Designing a minibinder against GemA

How can a small protein hold on to a surface where lysines and arginines sit beside an aspartate, polar glutamines and a tyrosine ring? Charged and polar groups need partners to replace the water they lose, while a ring offers a face to pack against. That was the problem posed by this largely helical site on regulatory protein GemA, from an unclassified Prosthecochloris.

The target sequence was: MKSTKEQRKQIKIRQKMMGMSESDYRAFLSGWDVGSCTEMSREQAGEAIAALDKQMLSYGICSKGVEFWASAPGNLKTRYDDLLPRDACFATPAQLRYLEKLWVQVTRQKTWVRAMDAFKAFLQNRFHVGDILWVKREDVGKIANVLKVMQDEEVTKPG

The 93-residue minibinder started as: SAQEAALADIAQNIADGGGPDMLSAMRDAEIEQLIEWQLGQLPPDERARQRRQVDRVVDEARRAGGRSKSQYLQLAFILSRIAARVDRLRRAQ

In silico complex, binder last:
């Protein structure tokens, strides 16, 4: 029996919520020897949904709703590549994506746009950096440590 | 070089406890570049040993159809150990 329309929808939503590239998605599906979710059995699709849910819980992504991820860019792994080439004193695109990922884990904002506006305010208030574009390579560790502390406080407070 | 300085900073971010979050924010090509650079800093016999550990984790991810948080954690541990070993070698010179 083939996967249901609802199962396929749930897989696609989770792919978007996790920011999986097409290549990562195909690698994920290859674990069931299929090239698309339409090739999956009902049982295989259930296993895929459960696997994606486990990964999302591990990354804290489940704390964000559909509105948040629907407003997010379609490919999070290419963000900031347009800044290249850039001066070596600034954080690399990979480092900027890392900080952004940490911020997403702590922000309470309901949409991506509002979350990024709040991140800009955080950088301005705590680090006197006008925008993520100006984060220095040497400061990535400091910013990350503050964000990790904030993440720990979120886990211990309201749950 | 500027490229090597950036890779060193990323390696430090991973070692400082950001490993899974850093690696999961990177494209596969960026991770491969980091792996090759870090392994290249080791003496040949140590490089071969660490290569086998990296290959095991990468092959497990390939067979599983992608990288789970556990596999990012395993890779982060290996890369952190390599970074610590490289630092010790440099200080011993």
């Amino acid at each position: 029996m083939k996967s249901t329309k609802e199962q396929r929808k749930q897989i696609k939503i989770r792919q978007k919520m996790m920011g999986m590239s097409e290549s990562d998605y195909r690698a994920f599906l290859s674990g069931w020897d299929v090239g698309s979710c339409t090739e999956m059995s009902r049982e295989q699709a259930g296993e895929a949904i459960a696997a994606l849910d486990k990964q999302m819980l591990s990354y804290g992504i489940c704390s964000k709703g559909v509105e948040f991820w629907a407003s997010a860019p379609g490919n999070l792994k290419t963000r900031y590549d347009d800044l290249l080439p850039r001066d070596a004193c600034f954080a690399t695109p990979a480092q900027l994506r890392y900080l952004e990922k940490l911020w997403v884990q702590v922000t309470r904002q309901k949409t991506w746009v509002r979350a990024m506006d709040a991140f800009k305010a955080f950088l301005q208030n705590r680090f006197h950096v006008g925008d993520i574009l100006w984060v220095k390579r040497e400061d990535v560790g400091k910013i990350a440590n503050v964000l990790k502390v904030m993440q720990d406080e979120e886990v211990t407070k309201p749950g | 070089s500027a490229q090597e300085a950036a890779l060193a900073d990323i390696a430090q971010n991973i070692a400082d406890g950001g490993g899974p979050d850093m690696l999961s924010a990177m494209r596969d090509a960026e991770i491969e570049q980091l792996i090759e650079w870090q392994l290249g800093q080791l003496p040949p016999d140590e490089r071969a040993r660490q290569r086998r550990q990296v290959d095991r984790v990468v092959d497990e991810a390939r067979r599983a159809g992608g990288r789970s948080k556990s596999q990012y954690l395993q890779l982060a541990f290996i890369l952190s150990r390599i970074a610590a070993r490289v630092d010790r070698l440099r200080r011993a010179q």

Nobody measured binding here; every structure and outcome was a computed prediction.

In the starting model, the binder's first helix met target Arg137 and Gln95, and its second lay against target Tyr98 and its neighbours. The following loop and third helix faced target Lys77, Asp81 and Arg97, while the fifth helix rested on target Ser58 and Tyr59. A script chose substitutions in the binder, and each mutant was made from, and compared with, the best design so far, which I will call the parent sequence.

1. We begin with Gly18Ser+Ser24Pro, both in helix 2. Binder Gly18 grazed target Tyr98 and Lys148, and Ser24 grazed target Lys77 and Lys101. For this pair, predicted binding was far lower, and the mutant could not be placed reliably on the target. Proline lacks the backbone hydrogen that helices use for bonding, so it may have distorted helix 2, although the loss of glycine could also have mattered.

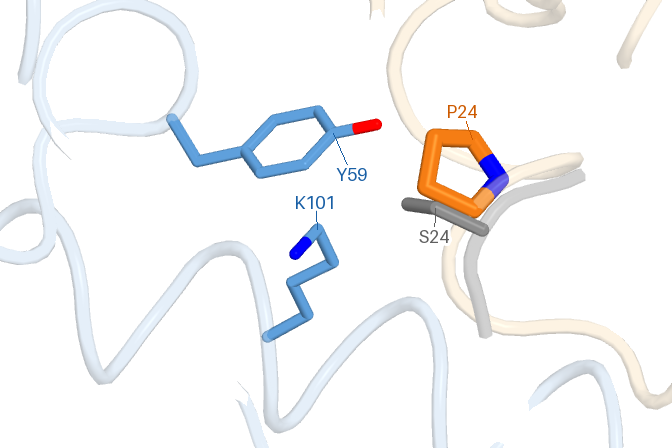
Ser24Pro is overlaid on the parent's pose near target Tyr59 and Lys101, with the old side chain gray, the new one orange and target residues blue. In every panel, a dashed line is a polar contact in that particular model; the text follows the consensus of the predictions, so the two can differ.

2. Next came Ile10Ser+Glu30Lys. Binder Ile10, in helix 1, packed against target Gln95, while Glu30, in helix 3, formed a salt bridge with target Arg97 close to the like charge of target Asp81. The modelled interaction lost a great deal of strength against the parent sequence, and no dependable arrangement emerged. Losing nonpolar packing, facing an arginine with a lysine, or both could account for that.

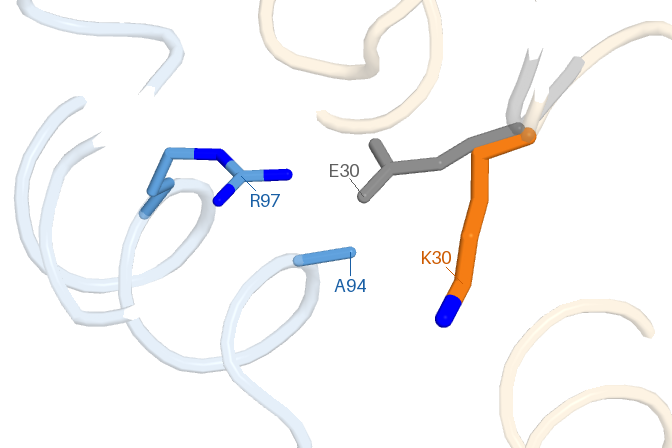
Glu30Lys is overlaid on the parent's pose beside target Ala94 and Arg97.

3. In Ala5Gln+Gln53Ala, the old alanine in helix 1 only brushed target Arg137, and the old glutamine in helix 4 had no lasting contact with the target. The prediction flagged this mutant as probably tighter, and it became the parent sequence. Binder Gln5 still only brushed that arginine, and Ala53 found no steady partner, so the contacts did not explain the gain.

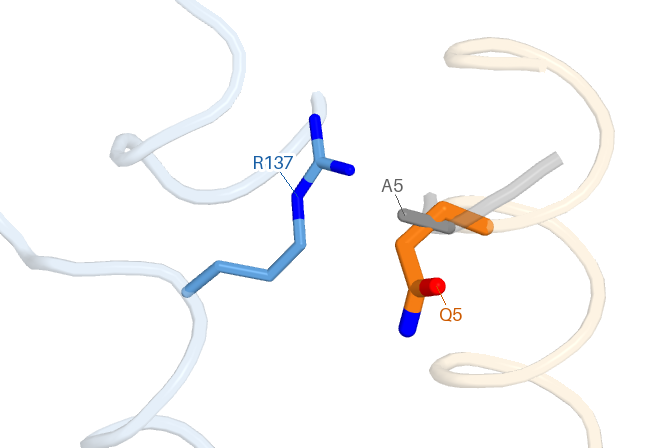
Ala5Gln is shown with target Arg137.

4. Ile10Arg+Arg67Leu replaced the isoleucine resting on target Gln95 and a loop arginine that skimmed target Gln55. This mutant was predicted to bind much worse, and its position on the target was uncertain. Arginine, like serine before it, put a polar side chain in place of a nonpolar one, which suggested that binder Ile10 mattered. Both times, however, a second substitution came along.

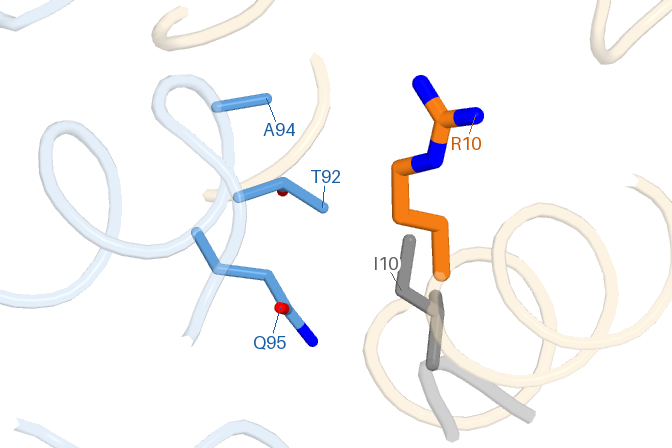
Ile10Arg is shown with target Thr92, Ala94 and Gln95.

5. Arg67Tyr changed only that loop arginine at the edge of target Gln55. In the model it seemed favorable to binding, and it was carried forward. Binder Tyr67 made no steady contact itself, but binder Tyr72, in helix 5, gained a hydrogen bond to target Lys77. The benefit may therefore have been indirect, with the altered loop adjusting how the nearby helix sat.

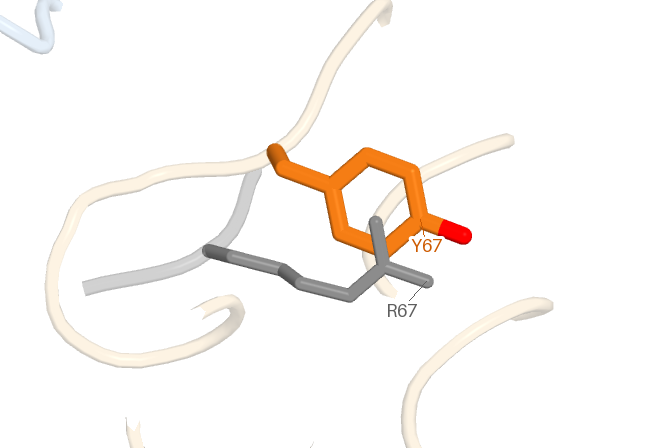
Arg67Tyr is shown with no target residue near enough to draw.

6. Asp9Asn+Met26Phe altered a helix 1 aspartate that packed and formed a salt bridge with target Arg137, and a loop methionine whose backbone hydrogen-bonded to target Lys77. The computed affinity went sharply down, leaving no trustworthy complex to inspect. Asparagine keeps roughly the shape of aspartate without its charge, so the salt bridge was one suspect. A rigid ring disturbing the loop was another.

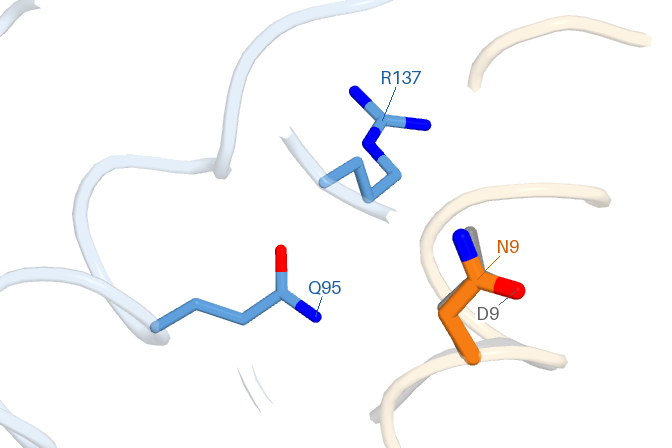
Asp9Asn is overlaid on the parent's pose near target Gln95 and Arg137.

7. Ser24Trp+Met26Tyr put aromatic rings in place of the serine that lightly touched target Lys77 and Lys101 and the methionine whose backbone bonded to target Lys77. For this mutant, expected binding was far lower, with no convincing placement on the target. Helix 2 and its adjoining loop perhaps lacked room for such bulk, though the two effects could not be separated.

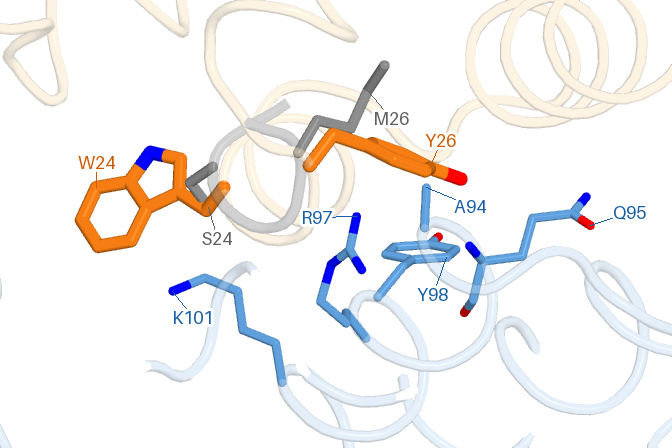
Ser24Trp+Met26Tyr is overlaid on the parent's pose near target Ala94, Gln95, Arg97, Tyr98 and Lys101.

8. Then came Ala25Gln+Tyr72Gln. Binder Ala25, in helix 2, nestled against target Arg97 and Tyr98 and made a backbone hydrogen bond to that arginine, while Tyr72 bonded to target Lys77. The predicted interaction lost much of the parent's strength. Gln25 kept the alanine's contacts and also reached target Lys101, but Gln72 had no stable partner, and binder Asp21 lost its hydrogen bond to target Gln105. The missing bonds plausibly outweighed the added packing.

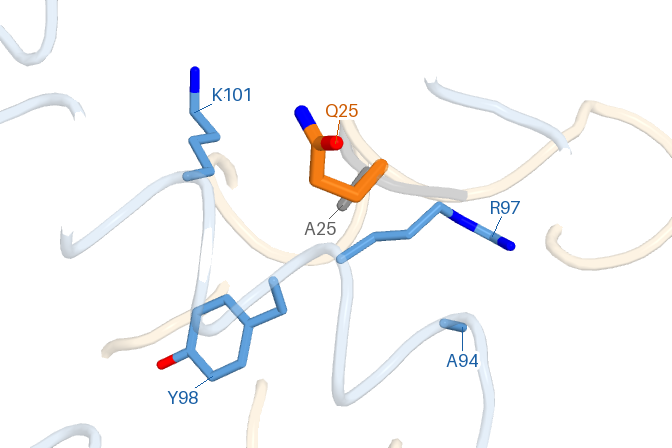
Ala25Gln is shown among target Ala94, Arg97, Tyr98 and Lys101.

9. Ala2Glu+Ala6Lys added charges to helix 1, where both alanines grazed target Arg137 and Ala6 also grazed target Thr92. The model flagged it as probably far looser than the parent sequence. The binder shifted, with its Glu2 packing against target Ala88, its Lys6 against target Thr92 and its Met22 against target Ala94. These new contacts may have come at the price of a poorer overall fit.

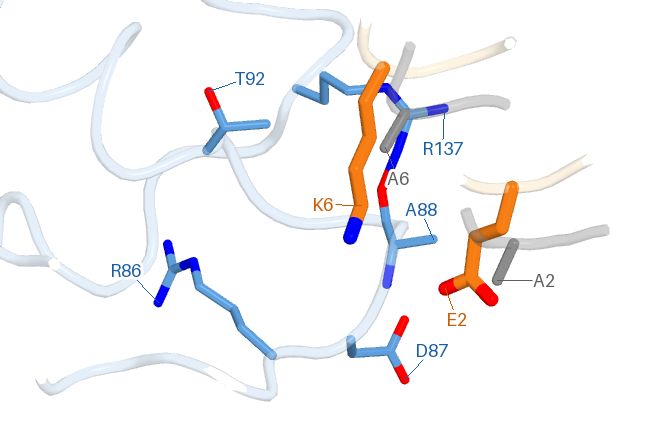
Ala2Glu+Ala6Lys is shown with target Arg86, Asp87, Ala88, Thr92 and Arg137.

10. Ala76Gly removed a methyl group from a helix 5 position with no regular target contact. The mutant was expected to bind about equally well, and the parent sequence stayed as it was. Glycine made no steady contact either. It often destabilizes helices, but any such cost was not apparent here.

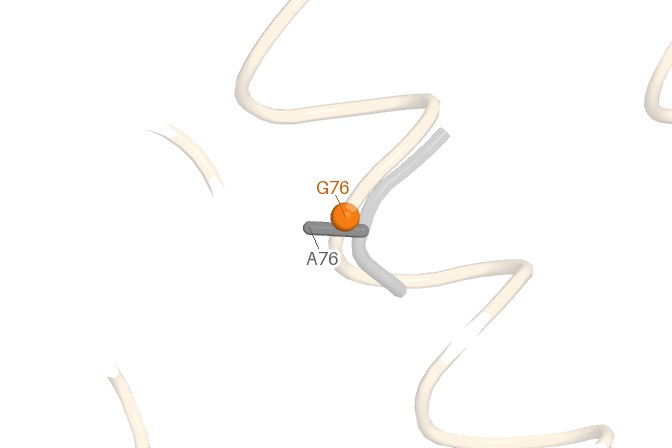
Ala76Gly is shown with no target residue within drawing distance.

11. Gln38Met+Ala64Ser+Leu73Ala+Ala76Gly spanned helices 3, 4 and 5. Of the old residues, Ala64 in helix 4 faintly touched target Ser21, and the rest had no persistent target contact. The combination seemed favorable to predicted binding and became the parent sequence. None of the new residues engaged the target steadily, so the contacts offered no explanation. Ala76Gly alone had changed little, which pointed to the other substitutions or to a joint effect.

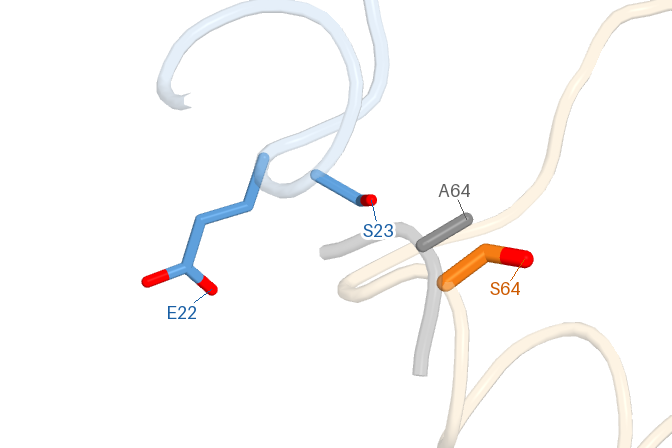
Ala64Ser is shown near target Glu22 and Ser23.

12. Tyr72Lys replaced only the helix 5 tyrosine that hydrogen-bonded to target Lys77. The computed affinity went down. The new lysine sat near the like charge of target Lys77, and the binder shifted. Its Met26 and Arg27 lost their hydrogen bonds to that target lysine, and its Met22 came off target Gln95. Trading a hydrogen bond for repulsion probably unsettled the interface well beyond the substituted residue.

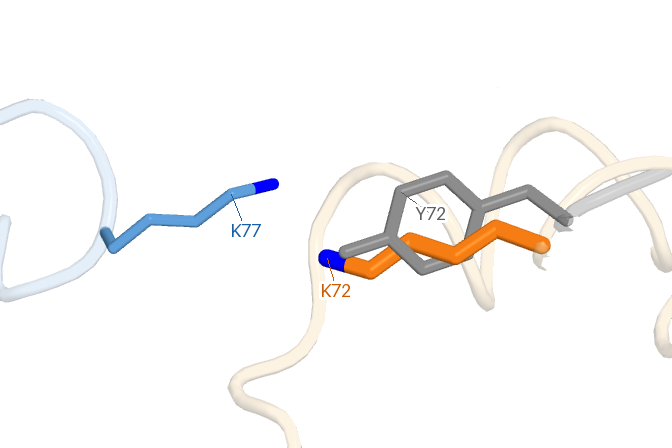
Tyr72Lys is shown beside target Lys77, with the parent binder overlaid on the mutant's pose.

13. Arg27Glu+Glu30Lys reversed two charges. Binder Arg27, in the loop, packed against target Lys77, hydrogen-bonded to its backbone and formed a salt bridge with target Asp81, while lying near target Arg97. Binder Glu30 paired with that arginine. For the double reversal, predicted binding was far lower, and no reliable complex was found. The pair's net charge was unchanged, so the placement of each charge, or the arginine's shape, was probably what counted.

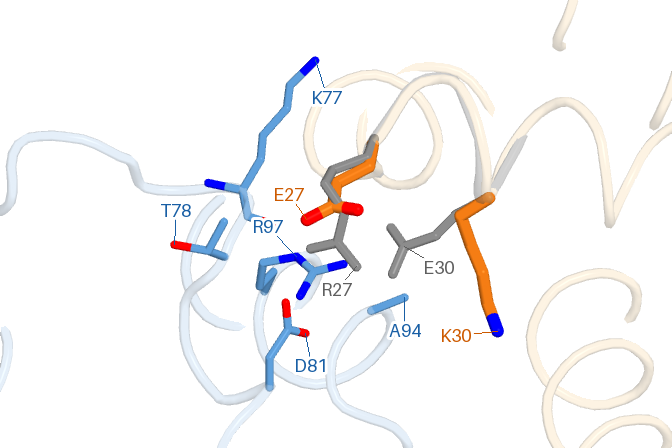
Arg27Glu+Glu30Lys is overlaid on the parent's pose near target Lys77, Thr78, Asp81, Ala94 and Arg97.

14. Gly65Pro put a rigid residue in place of a loop glycine that had no settled target contact. The modelled interaction kept about the strength of the parent sequence, and the substitution was not retained. The proline just brushed target Leu57. This peripheral loop position apparently tolerated stiffening without profiting from it.

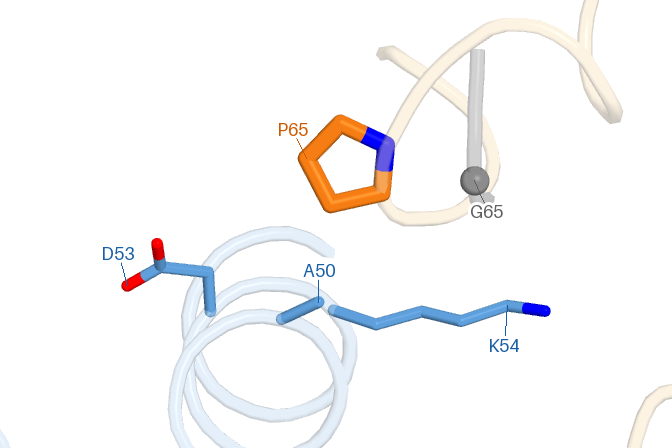
Gly65Pro is shown near target Ala50, Asp53 and Lys54, with the parent binder overlaid on the mutant's pose.

15. Asn13His+Met26Tyr changed the helix 1 asparagine that hydrogen-bonded to target Gln95, along with the methionine whose backbone bonded to target Lys77. The prediction marked it as probably much looser and gave no firm placement. Histidine may have failed to reproduce the asparagine's bond. Every mutant with a ring at binder position 26 had also fared badly, though none tested that ring alone.

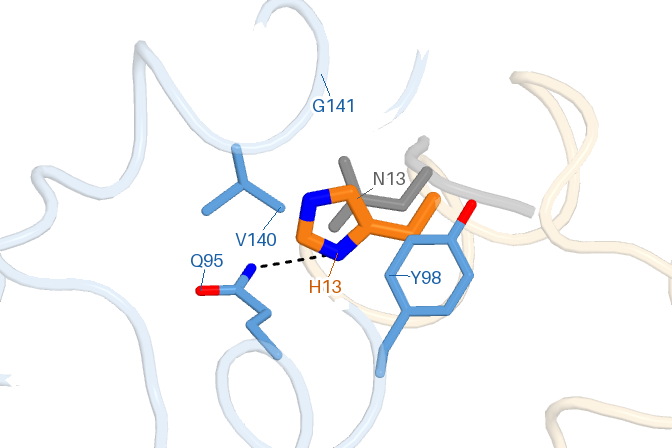
Asn13His is shown with target Gln95, Tyr98, Val140 and Gly141.

16. Ser24His+Glu30Arg followed. By this stage binder Ser24 packed against target Lys101 and hydrogen-bonded to it, and Glu30 still paired with target Arg97. The mutant was predicted to bind far worse, with no well-defined position on the target. As with lysine earlier, a positive charge at binder position 30 may have repelled target Arg97, despite the nearby target Asp81. Histidine may also have been too large for the serine's place.

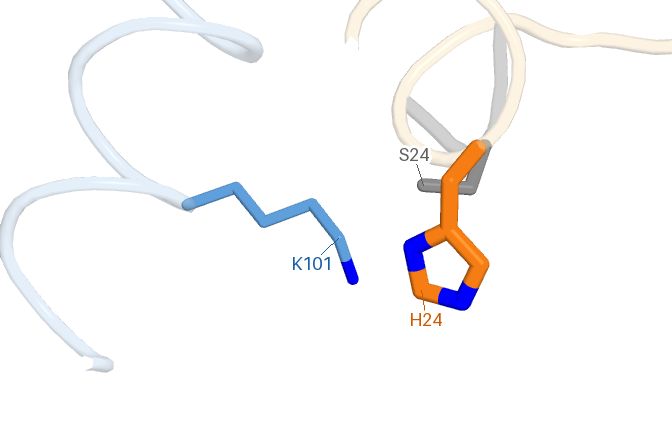
Ser24His is overlaid on the parent's pose beside target Lys101.

17. Ser64Leu exchanged a helix 4 serine with no consistent target contact for a larger, nonpolar residue. It seemed inconsequential for predicted binding, and the parent sequence was kept. The binder shifted, and the leucine only skimmed target Glu22, probably burying too little surface to matter.

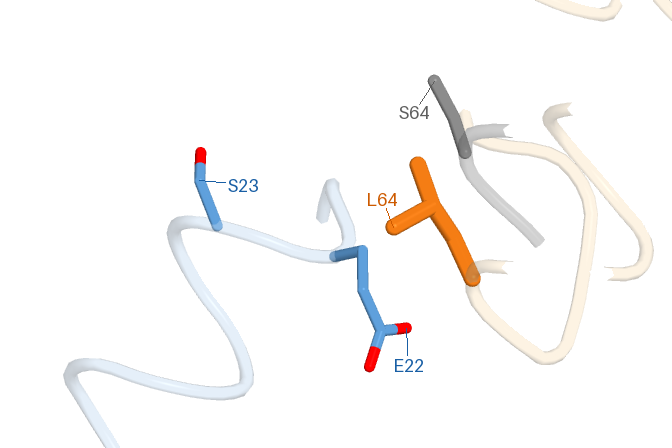
Ser64Leu is shown near target Glu22 and Ser23.

The best design overall was mutant 11, which carried Ala5Gln+Gln38Met+Gln53Ala+Ala64Ser+Arg67Tyr+Leu73Ala+Ala76Gly. It was predicted to bind far better than the starting design, and its interface was modelled with confidence.

Its sequence was: SAQEQALADIAQNIADGGGPDMLSAMRDAEIEQLIEWMLGQLPPDERARQRRAVDRVVDEARRSGGYSKSQYAQLGFILSRIAARVDRLRRAQ

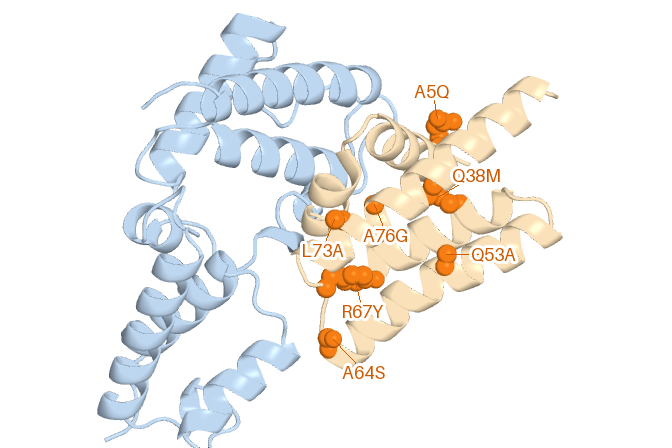
The final complex is shown with the target pale blue, the binder pale orange and the side chains that differ from the start as orange spheres.

So what did this target want from a binder? The predictions favored precisely placed charges: an acid at binder position 9 for target Arg137, an arginine at 27 for target Asp81 and the backbone of target Lys77, and an acid at 30 for target Arg97. Nonpolar packing came from binder Ile10 against target Gln95, Met22 against target Gln95 and Tyr98, and the small Ala25 against target Arg97 and Tyr98. Hydrogen bonds ran from binder Asn13 to target Gln95, Asp21 to target Gln105, Ser24 to target Lys101, and both Tyr72 and the Met26 backbone to target Lys77.

The predictions disfavored a lysine at binder position 72. They also went against mutants with reversed charges at 27 or 30, a neutral residue at 9, polar residues at 10, rings at 13, 24 or 26, glutamines at 25 and 72, or added charges at 2 and 6. Those substitutions came in pairs, so their individual costs remained uncertain. Every retained substitution lay at a position with little or no target contact, so the predictions favored keeping the central interface intact and varying the residues around it.